Computed mutational steps in an antibody Fv against a PASTA domain-containing protein from Nakamurella

The starting design was an antibody Fv, a paired VH and VL, placed against a PASTA domain-containing protein from Nakamurella. All structures and binding effects reported here were computed, not measured; plausible as they are, they remain predictions. Residues are numbered sequentially along each chain as shown.

Target sequence: MSRTVVTVPDVVGAGYADARRVAVAAGLLVVGVAPDGTPVPDDSAGLVVEQDPLPGEALRAGDTLQLRVGRPPGGDREPRDPDPLTHTGHGVPTDPPAERTDPDDDPDLVPA

Starting design: VH: QVQLQQSGPELVRPGASVKMSCKASGYTFTSFAMHWVKQRPGQALEWIGMIDADIDLVTLNQKFRGKATLNVDKSSNTAYMQLSSLTSEDSAVYYCARGEPFLDYWGQGTTLTVSS VL: DIQMTQSPASLSASVGETVTITCRASENIGNFLTWYQQKQGKSPQLLVYNANYLAEGVPSRFSGSGSGTQFSLKINSLQPEDFGGYFCQHIHRVPLTFGGGTKLEVK

The predicted pose of the binder on its target:
């Protein structure tokens, strides 16, 4: 039948495995790539550093979301929880505050 | 070592149904989707569909709606495909393949022969 | 559905030659194109993903190129083990359709 419109989830800064699961649950295909272009295993410990399309854009079920995956998080930085944007992720932060300055992780505040 | 072991060849009559299996090992079964592909001699490969092994989400090629049914059994790391209302057009080799969504590991194939 | 047109359907070449196989998509698929090799009587094997990245263990004489609607697989200095079937598949959106295939045969 016609494919359902899907709001692209907000997964930059989340662990790749969790980001992939949220995107797949929304009905999207996921392609994960490392910075050197190699494939990222679906159970990778790395963090999502970029996504295409951007959060909140529209796709249809069965369309592909590409995730760029960086190195695993540093010792004192937790991955954020991915936000499916179905009922919004407002009000209850589960991620560390805005001082995410790990060189391998860009600050999450920029994408919004 | 990632392995996908498919069930043996099937010889069936028209109008019957068949259920074939794909047992996975060497990786976390619930972390990947399982895809199914049809190969008839002299014809292009056809993507049948996929099932996400964690949430049982099935995405089917519209051409196979009503023909193919996909399931998984997480406890045995096994994916299943049932084909119904078989005709000679269903005679083919059927592959399972692990997807990301490019198909990085393939089973050995199950040959289905539908004969009167 | 996205149509994948692969050419040539059949190709004869000698060991040491360089060959090129092409796929054309009926619409823009970005770089979401995959190449597989299938030797006679065997399961397919991944060669190239995302148009131009070699899968693990694939020799560097293979290369993929292209984006949008036009894609190529090039095999430099053919080896005896390179003869067999080749086909492309897009992963842009479901259904994930395949090209018609190319049979590469020894001359």
């Amino acid at each position: 039948m016609s494919r359902t419109v899907v709001t692209v989830p907000d997964v930059v800064g989340a662990g790749y495995a969790d980001a992939r699961r949220v995107a797949v649950a929304a009905g999207l295909l996921v392609v994960g790539v490392a910075p050197d272009g190699t494939p990222v295993p679906d159970d990778s410990a790395g963090l999502v550093v970029e996504q295409d399309p951007l959060p909140g854009e529209a796709l249809r079920a069965g369309d592909t979301l590409q995730l760029r995956v960086g190195r695993p998080p540093g010792g004192d930085r937790e991955p954020r929880d991915p936000d499916p944007l179905t009922h919004t992720g407002h009000g209850v932060p589960t991620d560390p505050p805005a001082e995410r300055t790990d060189p391998d992780d860009d600050p999450d505040l920029v994408p919004a | 070592q990632v392995q996908l072991q498919q069930s043996g060849p099937e010889l069936v009559r028209p109008g019957a149904s068949v259920k074939m299996s794909c047992k996975a090992s060497g990786y976390t079964f619930t972390s990947f989707a399982m895809h199914w592909v049809k190969q008839r001699p002299g014809q292009a490969l056809e993507w049948i569909g996929m099932i996400d092994a964690d949430i049982d989400l099935v995405t089917l090629n519209q051409k196979f709606r009503g023909k193919a049914t996909l399931n998984v059994d997480k406890s045995s790391n096994t994916a299943y495909m049932q084909l119904s209302s078989l005709t000679s057009e269903d005679s083919a080799v059927y592959y399972c393949a692990r997807g990301e969504p490019f198909l990085d590991y393939w089973g050995q194939g199950t040959t289905l022969t539908v004969s009167s | 559905d996205i149509q994948m047109t692969q050419s040539p359907a059949s190709l004869s070449a000698s060991v040491g030659e360089t060959v090129t196989i092409t796929c054309r998509a009926s619409e823009n698929i970005g770089n979401f194109l995959t190449w597989y090799q299938q030797k006679q009587g065997k399961s397919p094997q991944l060669l190239v993903y995302n148009a131009n990245y070699l899968a693990e263990g694939v020799p560097s004489r293979f290369s993929g190129s292209g984006s949008g609607t036009q894609f190529s697989l090039k095999i430099n200095s053919l080896q005896p083990e390179d003869f067999g079937g080749y086909f492309c598949q897009h992963i842009h959106r479901v259904p994930l359709t395949f090209g018609g295939g190319t049979k590469l045969e020894v001359k």

In the starting model, VH covered a target helix and the strand beside it. In CDR-H2, Met50 packed on target Leu29, Asp52 on target Val24 and Ile55 on target Ala25, while Asp54 formed a salt bridge with target Arg21. In CDR-H3, Glu100 lay close to target Asp42, a like charge, Pro101 packed on target Leu29 and Val31, and Phe102 met target Pro39. VL took the other side: Phe32 packed on target Val31 and Thr64, Tyr49 and Tyr53 lay along the target loop at residues 37 to 39, and CDR-L3 ran beside target Gly62 to Thr64, partly through backbone hydrogen bonds. This design served as the current lead at the outset.

Step 1. The mutations D52T in VH (CDR-H2) and R93P in VL (CDR-L3) were made together. The pair was predicted to be severely damaging, and the current lead was kept. VH Asp52 had packed on target Val24; VL Arg93 had packed on target Asp63, with target Arg3, a like charge, nearby. The variant's modelled placement was too uncertain to give replacement contacts. Loss of the positive charge beside Asp63 may have contributed, but this step cannot separate the two mutations.

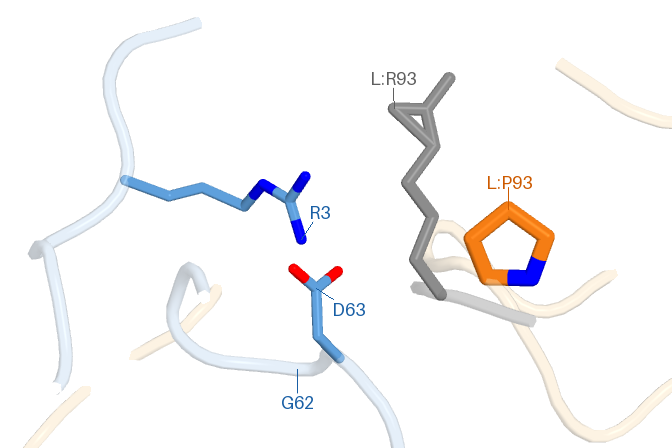
Close-up of VL R93P with target Arg3, Gly62 and Asp63 (old side chain gray, new one orange, target residues blue). Here and below, any dashes link polar atoms that lie close in one sampled model; only those that persist from model to model count as bonds in the text.

Step 2. Two VL mutations were combined: F32A in CDR-L1 and V94F in CDR-L3. The calculation strongly disfavored the double variant, so the lead did not change. Phe32 had packed on target Val31 and Thr64, and Val94 on target Leu29 and Gly62, with a backbone pairing to Gly62. No reliable new contacts could be read. F32A removed a large aromatic side chain, a likely loss of packing, but the share due to V94F is unknown.

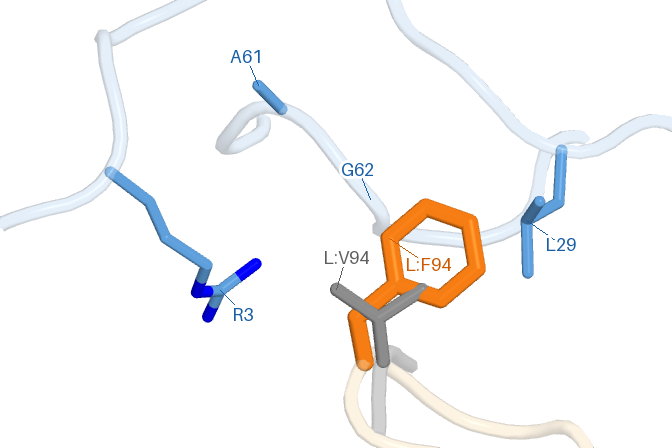
Close-up of VL V94F, laid onto the earlier design's pose, with target Arg3, Leu29, Ala61 and Gly62.

Step 3. VL received N31K in CDR-L1 and Y53H in CDR-L2. Predicted binding was weaker, and the variant was not carried forward. Asn31 had made only marginal contact with target Gln66, whereas Tyr53 had packed on target Gly37. The new contacts could not be modelled dependably. Histidine is smaller than tyrosine and may have covered the loop less well, though the lysine could equally be responsible.

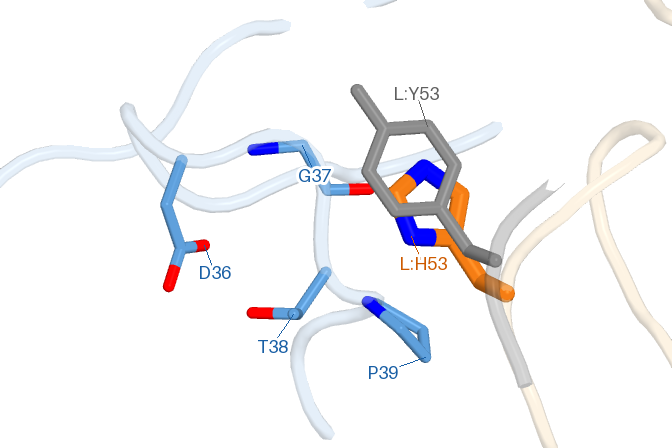
Close-up of VL Y53H with target Asp36, Gly37, Thr38 and Pro39.

Step 4. P101S in VH (CDR-H3) was paired with R93L in VL (CDR-L3). The pair was expected to be a much weaker binder, and the current lead stood. VH Pro101 had packed on target Leu29 and Val31, VL Arg93 on target Asp63. Again the model did not settle on a trustworthy arrangement. Serine is more polar than proline and suits a nonpolar patch less, while leucine lacks arginine's charge; either could have contributed.

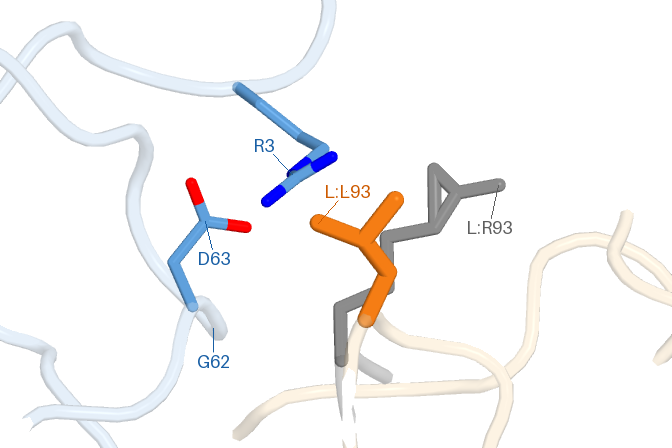
Close-up of VL R93L with target Arg3, Gly62 and Asp63.

Step 5. E100D was made alone in VH CDR-H3. It was predicted to be tolerated, with binding about equal to that of the current lead, which was retained. Glu100 had packed on target Asp42 despite the like charge; Asp100 was instead modelled in a salt bridge with target Arg20. The shorter side chain kept the negative charge, which probably helps explain the neutral result.

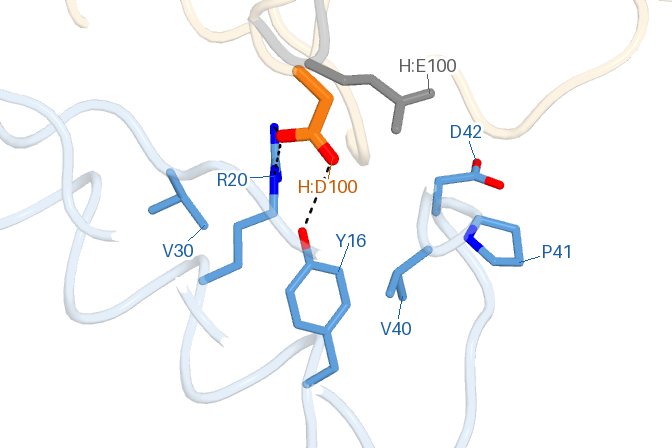
Close-up of VH E100D with target Tyr16, Arg20, Val30, Val40, Pro41 and Asp42.

Step 6. F32V was tested alone in VL CDR-L1. It badly underperformed the current lead in silico and was dropped. Phe32 had packed on target Val31 and Thr64; the valine variant gave no dependable contacts. Valine is nonpolar too, so the loss more likely reflects phenylalanine's size or aromatic ring than its greasiness alone. The alanine variant of step 2 fits that reading.

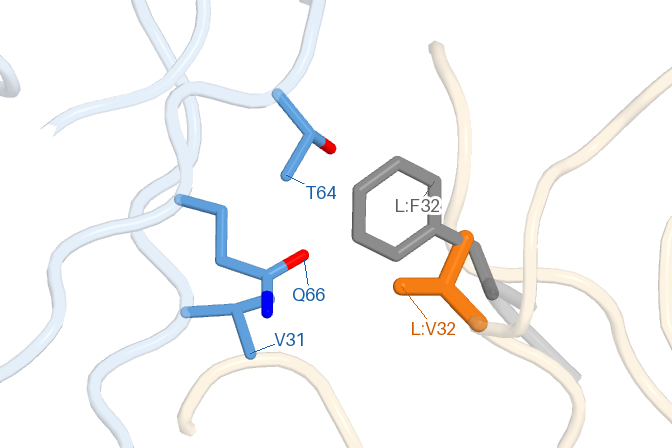
Close-up of VL F32V with target Val31, Thr64 and Gln66.

Step 7. R93L was made in VL CDR-L3, this time without a partner. Computed binding was far weaker, and the lead stayed as it was. Since Arg93 packed on target Asp63, an acidic residue, losing its positive charge is a reasonable explanation, even with target Arg3 close by. The variant's own contacts remained unresolved. This result shows that R93L alone could account for a large loss in step 4, leaving the effect of P101S there unknown.

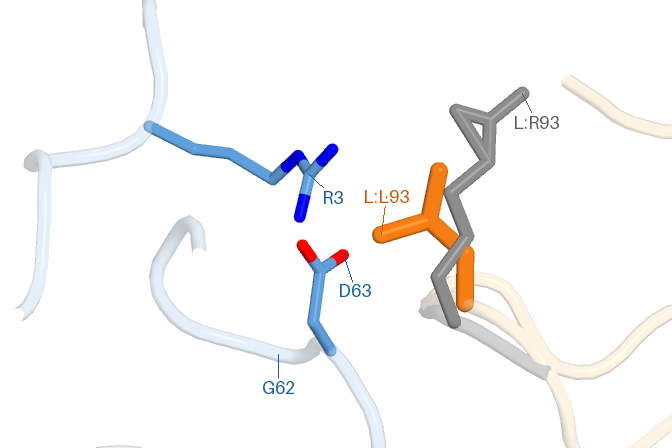
Close-up of VL R93L, laid onto the earlier design's pose, with target Arg3, Gly62 and Asp63.

Step 8. F102N was introduced in VH CDR-H3. The calculation found essentially no change, and the current lead was kept. Phe102 had packed on target Pro39, whereas Asn102 held no lasting contact with the target, and neighboring VH Pro101 lost its packing on target Leu29. Lost packing of this kind gives no reason to expect a neutral result, so the contacts do not explain it.

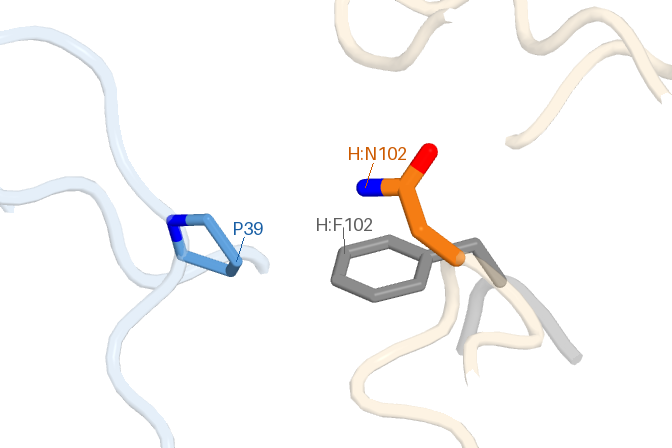
Close-up of VH F102N with target Pro39.

Step 9. Two VH CDR-H2 mutations, M50I and I55L, were made together. The pair was predicted to be advantageous and became the current lead. Ile50 made only slight contact with target Leu29, where Met50 had packed, but Leu55 reached target Arg21 and Val24 as well as Ala25. The binder shifted, and VH Glu100 and Pro101 gave up their packing on target Asp42 and Leu29. The broader nonpolar contact of Leu55 may have outweighed these losses, though M50I was never tested separately.

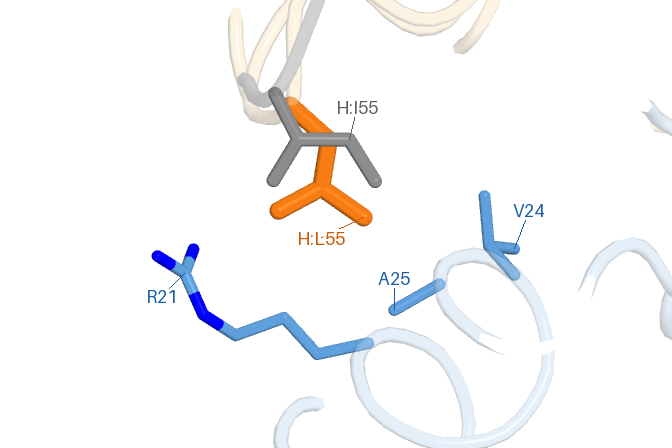
Close-up of VH I55L with target Arg21, Val24 and Ala25, the old binder laid onto the new pose.

Step 10. D52F in VH CDR-H2 was combined with G30R in VL CDR-L1. The double variant outperformed the current lead in silico and replaced it. In that lead, VH Asp52 had formed a salt bridge with target Arg20 and packed on target Val24; Phe52 packed on target Val24 and Leu29. VL Gly30 had lacked a steady contact, and Arg30 formed a salt bridge with target Asp52. The pose shifted again. A large nonpolar side chain suits Val24 and Leu29, but the gain belongs to the pair.

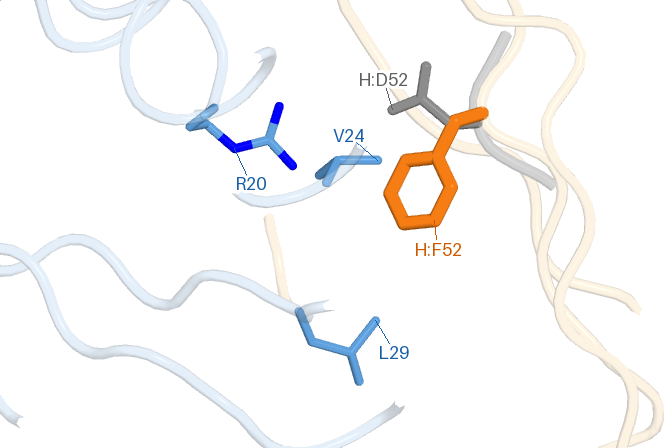
Close-up of VH D52F with target Arg20, Val24 and Leu29.

Step 11. P101V was made alone in VH CDR-H3. It was expected to be a stronger binder and became the new current lead. Pro101 had packed on target Val31, while Val101 packed on target Leu29, Val30 and Val31. VH Glu100 also gained packing on Leu29 and Val30 and a side-chain hydrogen bond to the backbone of Val30. On the VL side, Phe32 lost its packing on target Gln66 and Tyr53 its hydrogen bond to the backbone of target Asp36. Wider nonpolar contact probably favored valine.

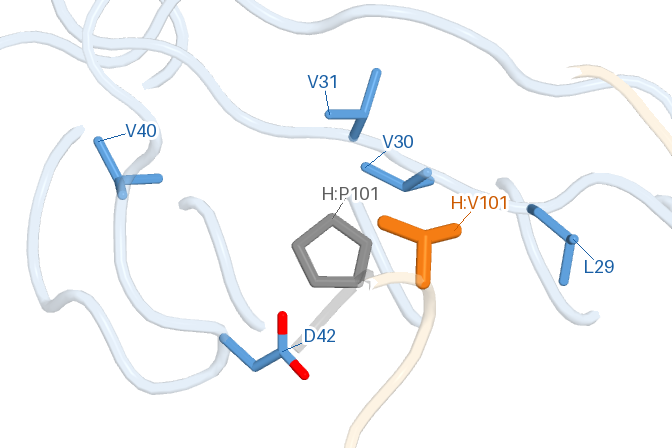
Close-up of VH P101V with target Leu29, Val30, Val31, Val40 and Asp42.

Step 12. VL took R30N in CDR-L1 and V94T in CDR-L3. Predicted binding was about the same, and the lead was unchanged. Asn30 lost the salt bridge to target Asp52, while Thr94 kept both the packing on target Leu29 and Gly62 and the backbone pairing to Gly62. Phe32 regained packing on target Gln66. Threonine is close to valine in size, which may be why its contacts survived.

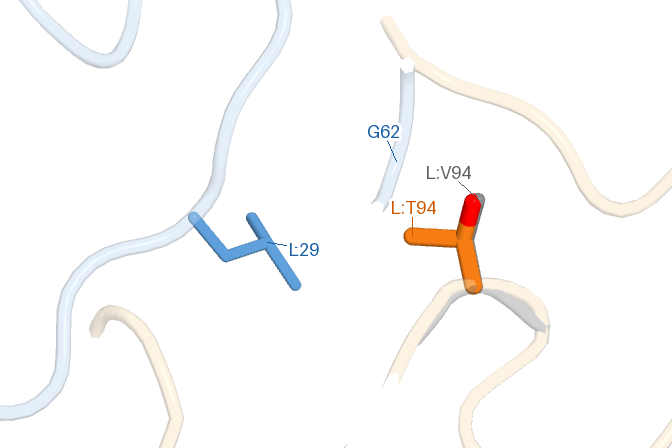
Close-up of VL V94T with target Leu29 and Gly62.

Step 13. E100D in VH CDR-H3 was joined to R30N in VL CDR-L1. The combination was tolerated in the calculation, without displacing the lead. Asp100 kept the salt bridge with target Arg20 and the backbone hydrogen bond to target Asp42, but lost the contacts with target Leu29 and Val30. Asn30 again lacked the salt bridge to target Asp52, while VL Tyr53 regained its hydrogen bond to the backbone of target Asp36. Keeping an acid opposite Arg20 may have limited the cost.

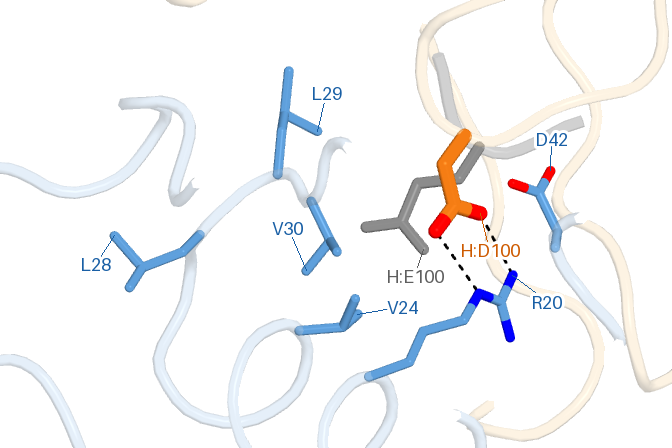
Close-up of VH E100D with target Arg20, Val24, Leu28, Leu29, Val30 and Asp42.

Step 14. VL carried R30N in CDR-L1 and H92R in CDR-L3. No meaningful difference in binding was predicted, and the current lead remained. The salt bridge from position 30 to target Asp52 disappeared and the pose shifted, yet Arg92 kept the backbone hydrogen bonds to target Thr64 that His92 had made. Because those bonds come from the backbone, a changed side chain need not break them.

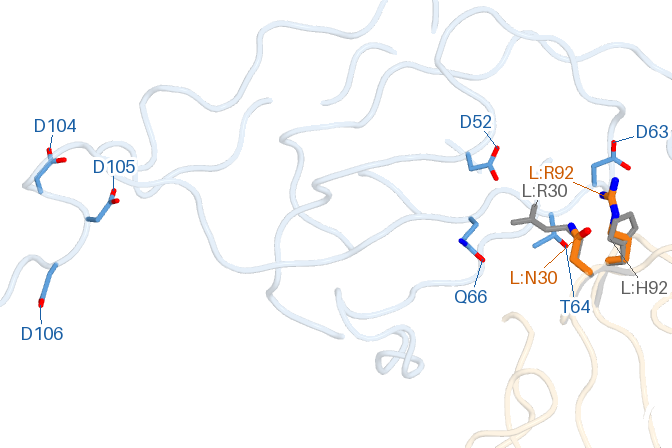
Close-up of VL H92R and R30N with target Asp52, Asp63, Thr64, Gln66, Asp104, Asp105 and Asp106.

Step 15. E100R was made in VH CDR-H3. It was predicted to be highly damaging and was not adopted. Glu100 had formed a salt bridge with target Arg20, packed on target Leu29 and Val30, and bonded to the backbone of Val30. Arg100 kept only its contacts with target Asp42, the pose shifted, and VH Val101 lost its packing on Val30. Placing a positive charge where an acid had faced Arg20 is the likeliest cause.

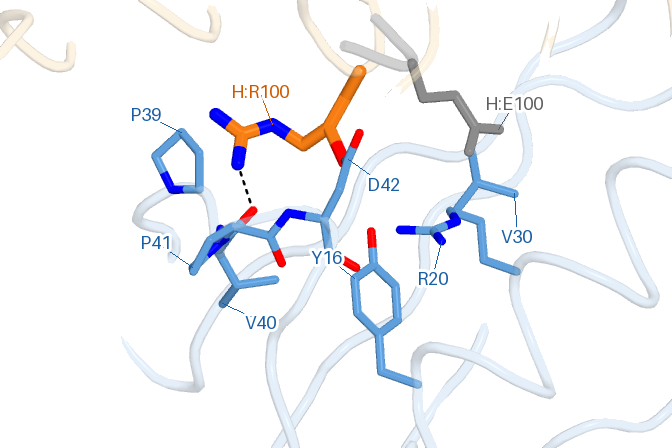
Close-up of VH E100R with target Tyr16, Arg20, Val30, Pro39, Val40, Pro41 and Asp42.

Step 16. Y49F was made at a VL framework position. Its predicted binding matched that of the current lead, which was retained. Tyr49 had packed on target Pro39, and Phe49 did the same. The two side chains differ only by a hydroxyl, which therefore seems to matter little here.

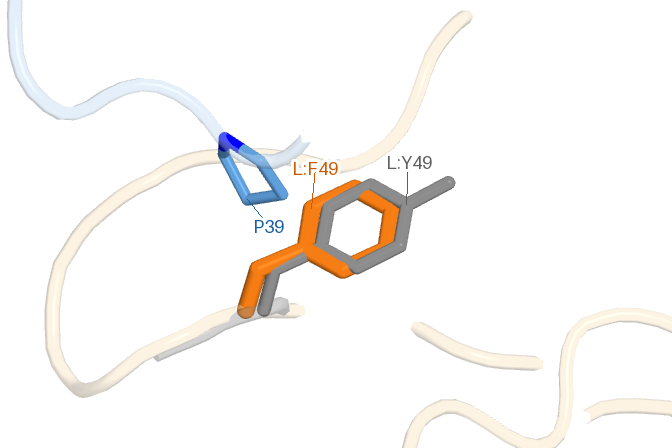
Close-up of VL Y49F with target Pro39.

The overall best was the step 11 design, which carries M50I, D52F, I55L and P101V in VH and G30R in VL. It was predicted to be a far stronger binder than the starting design.

Final design: VH: QVQLQQSGPELVRPGASVKMSCKASGYTFTSFAMHWVKQRPGQALEWIGIIFADLDLVTLNQKFRGKATLNVDKSSNTAYMQLSSLTSEDSAVYYCARGEVFLDYWGQGTTLTVSS VL: DIQMTQSPASLSASVGETVTITCRASENIRNFLTWYQQKQGKSPQLLVYNANYLAEGVPSRFSGSGSGTQFSLKINSLQPEDFGGYFCQHIHRVPLTFGGGTKLEVK

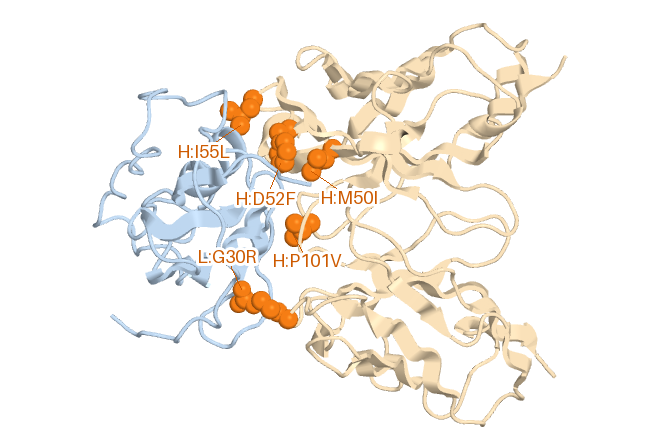
The whole final complex, with the target pale blue, the binder pale orange and the side chains that differ from the start shown as orange spheres.

What this target wants from a binder, as far as the predictions go, is a nonpolar VH surface flanked by well-placed charges. Against target Val24, Ala25 and Leu29 to Val31, they favored Phe52, Leu55 and Val101 in VH. Only P101V was isolated; the gains with Phe52 and Leu55 came in pairs. At VH position 100 they favored an acid facing target Arg20: aspartate was tolerated, arginine strongly disfavored. VH Asp54 kept its salt bridge with target Arg21 from start to finish but was never varied.

In VL, the predictions favored keeping Phe32 against target Val31 and Thr64, since smaller side chains there did badly, and Arg93 beside target Asp63, since neither leucine nor proline served. Position 94 appears to accept a small side chain such as valine or threonine; phenylalanine was tried only alongside the damaging loss of Phe32. Position 49 accepted phenylalanine as readily as tyrosine, so the hydroxyl seems dispensable, and position 92 seems to work mainly through its backbone. The Arg30 salt bridge to target Asp52 also looks dispensable, though it was removed only alongside other mutations. Tyr53 is best kept, with the doubt that Y53H was never tested alone. VH position 102 tolerated asparagine in the starting design, so its packing on target Pro39 may count for less than it appears.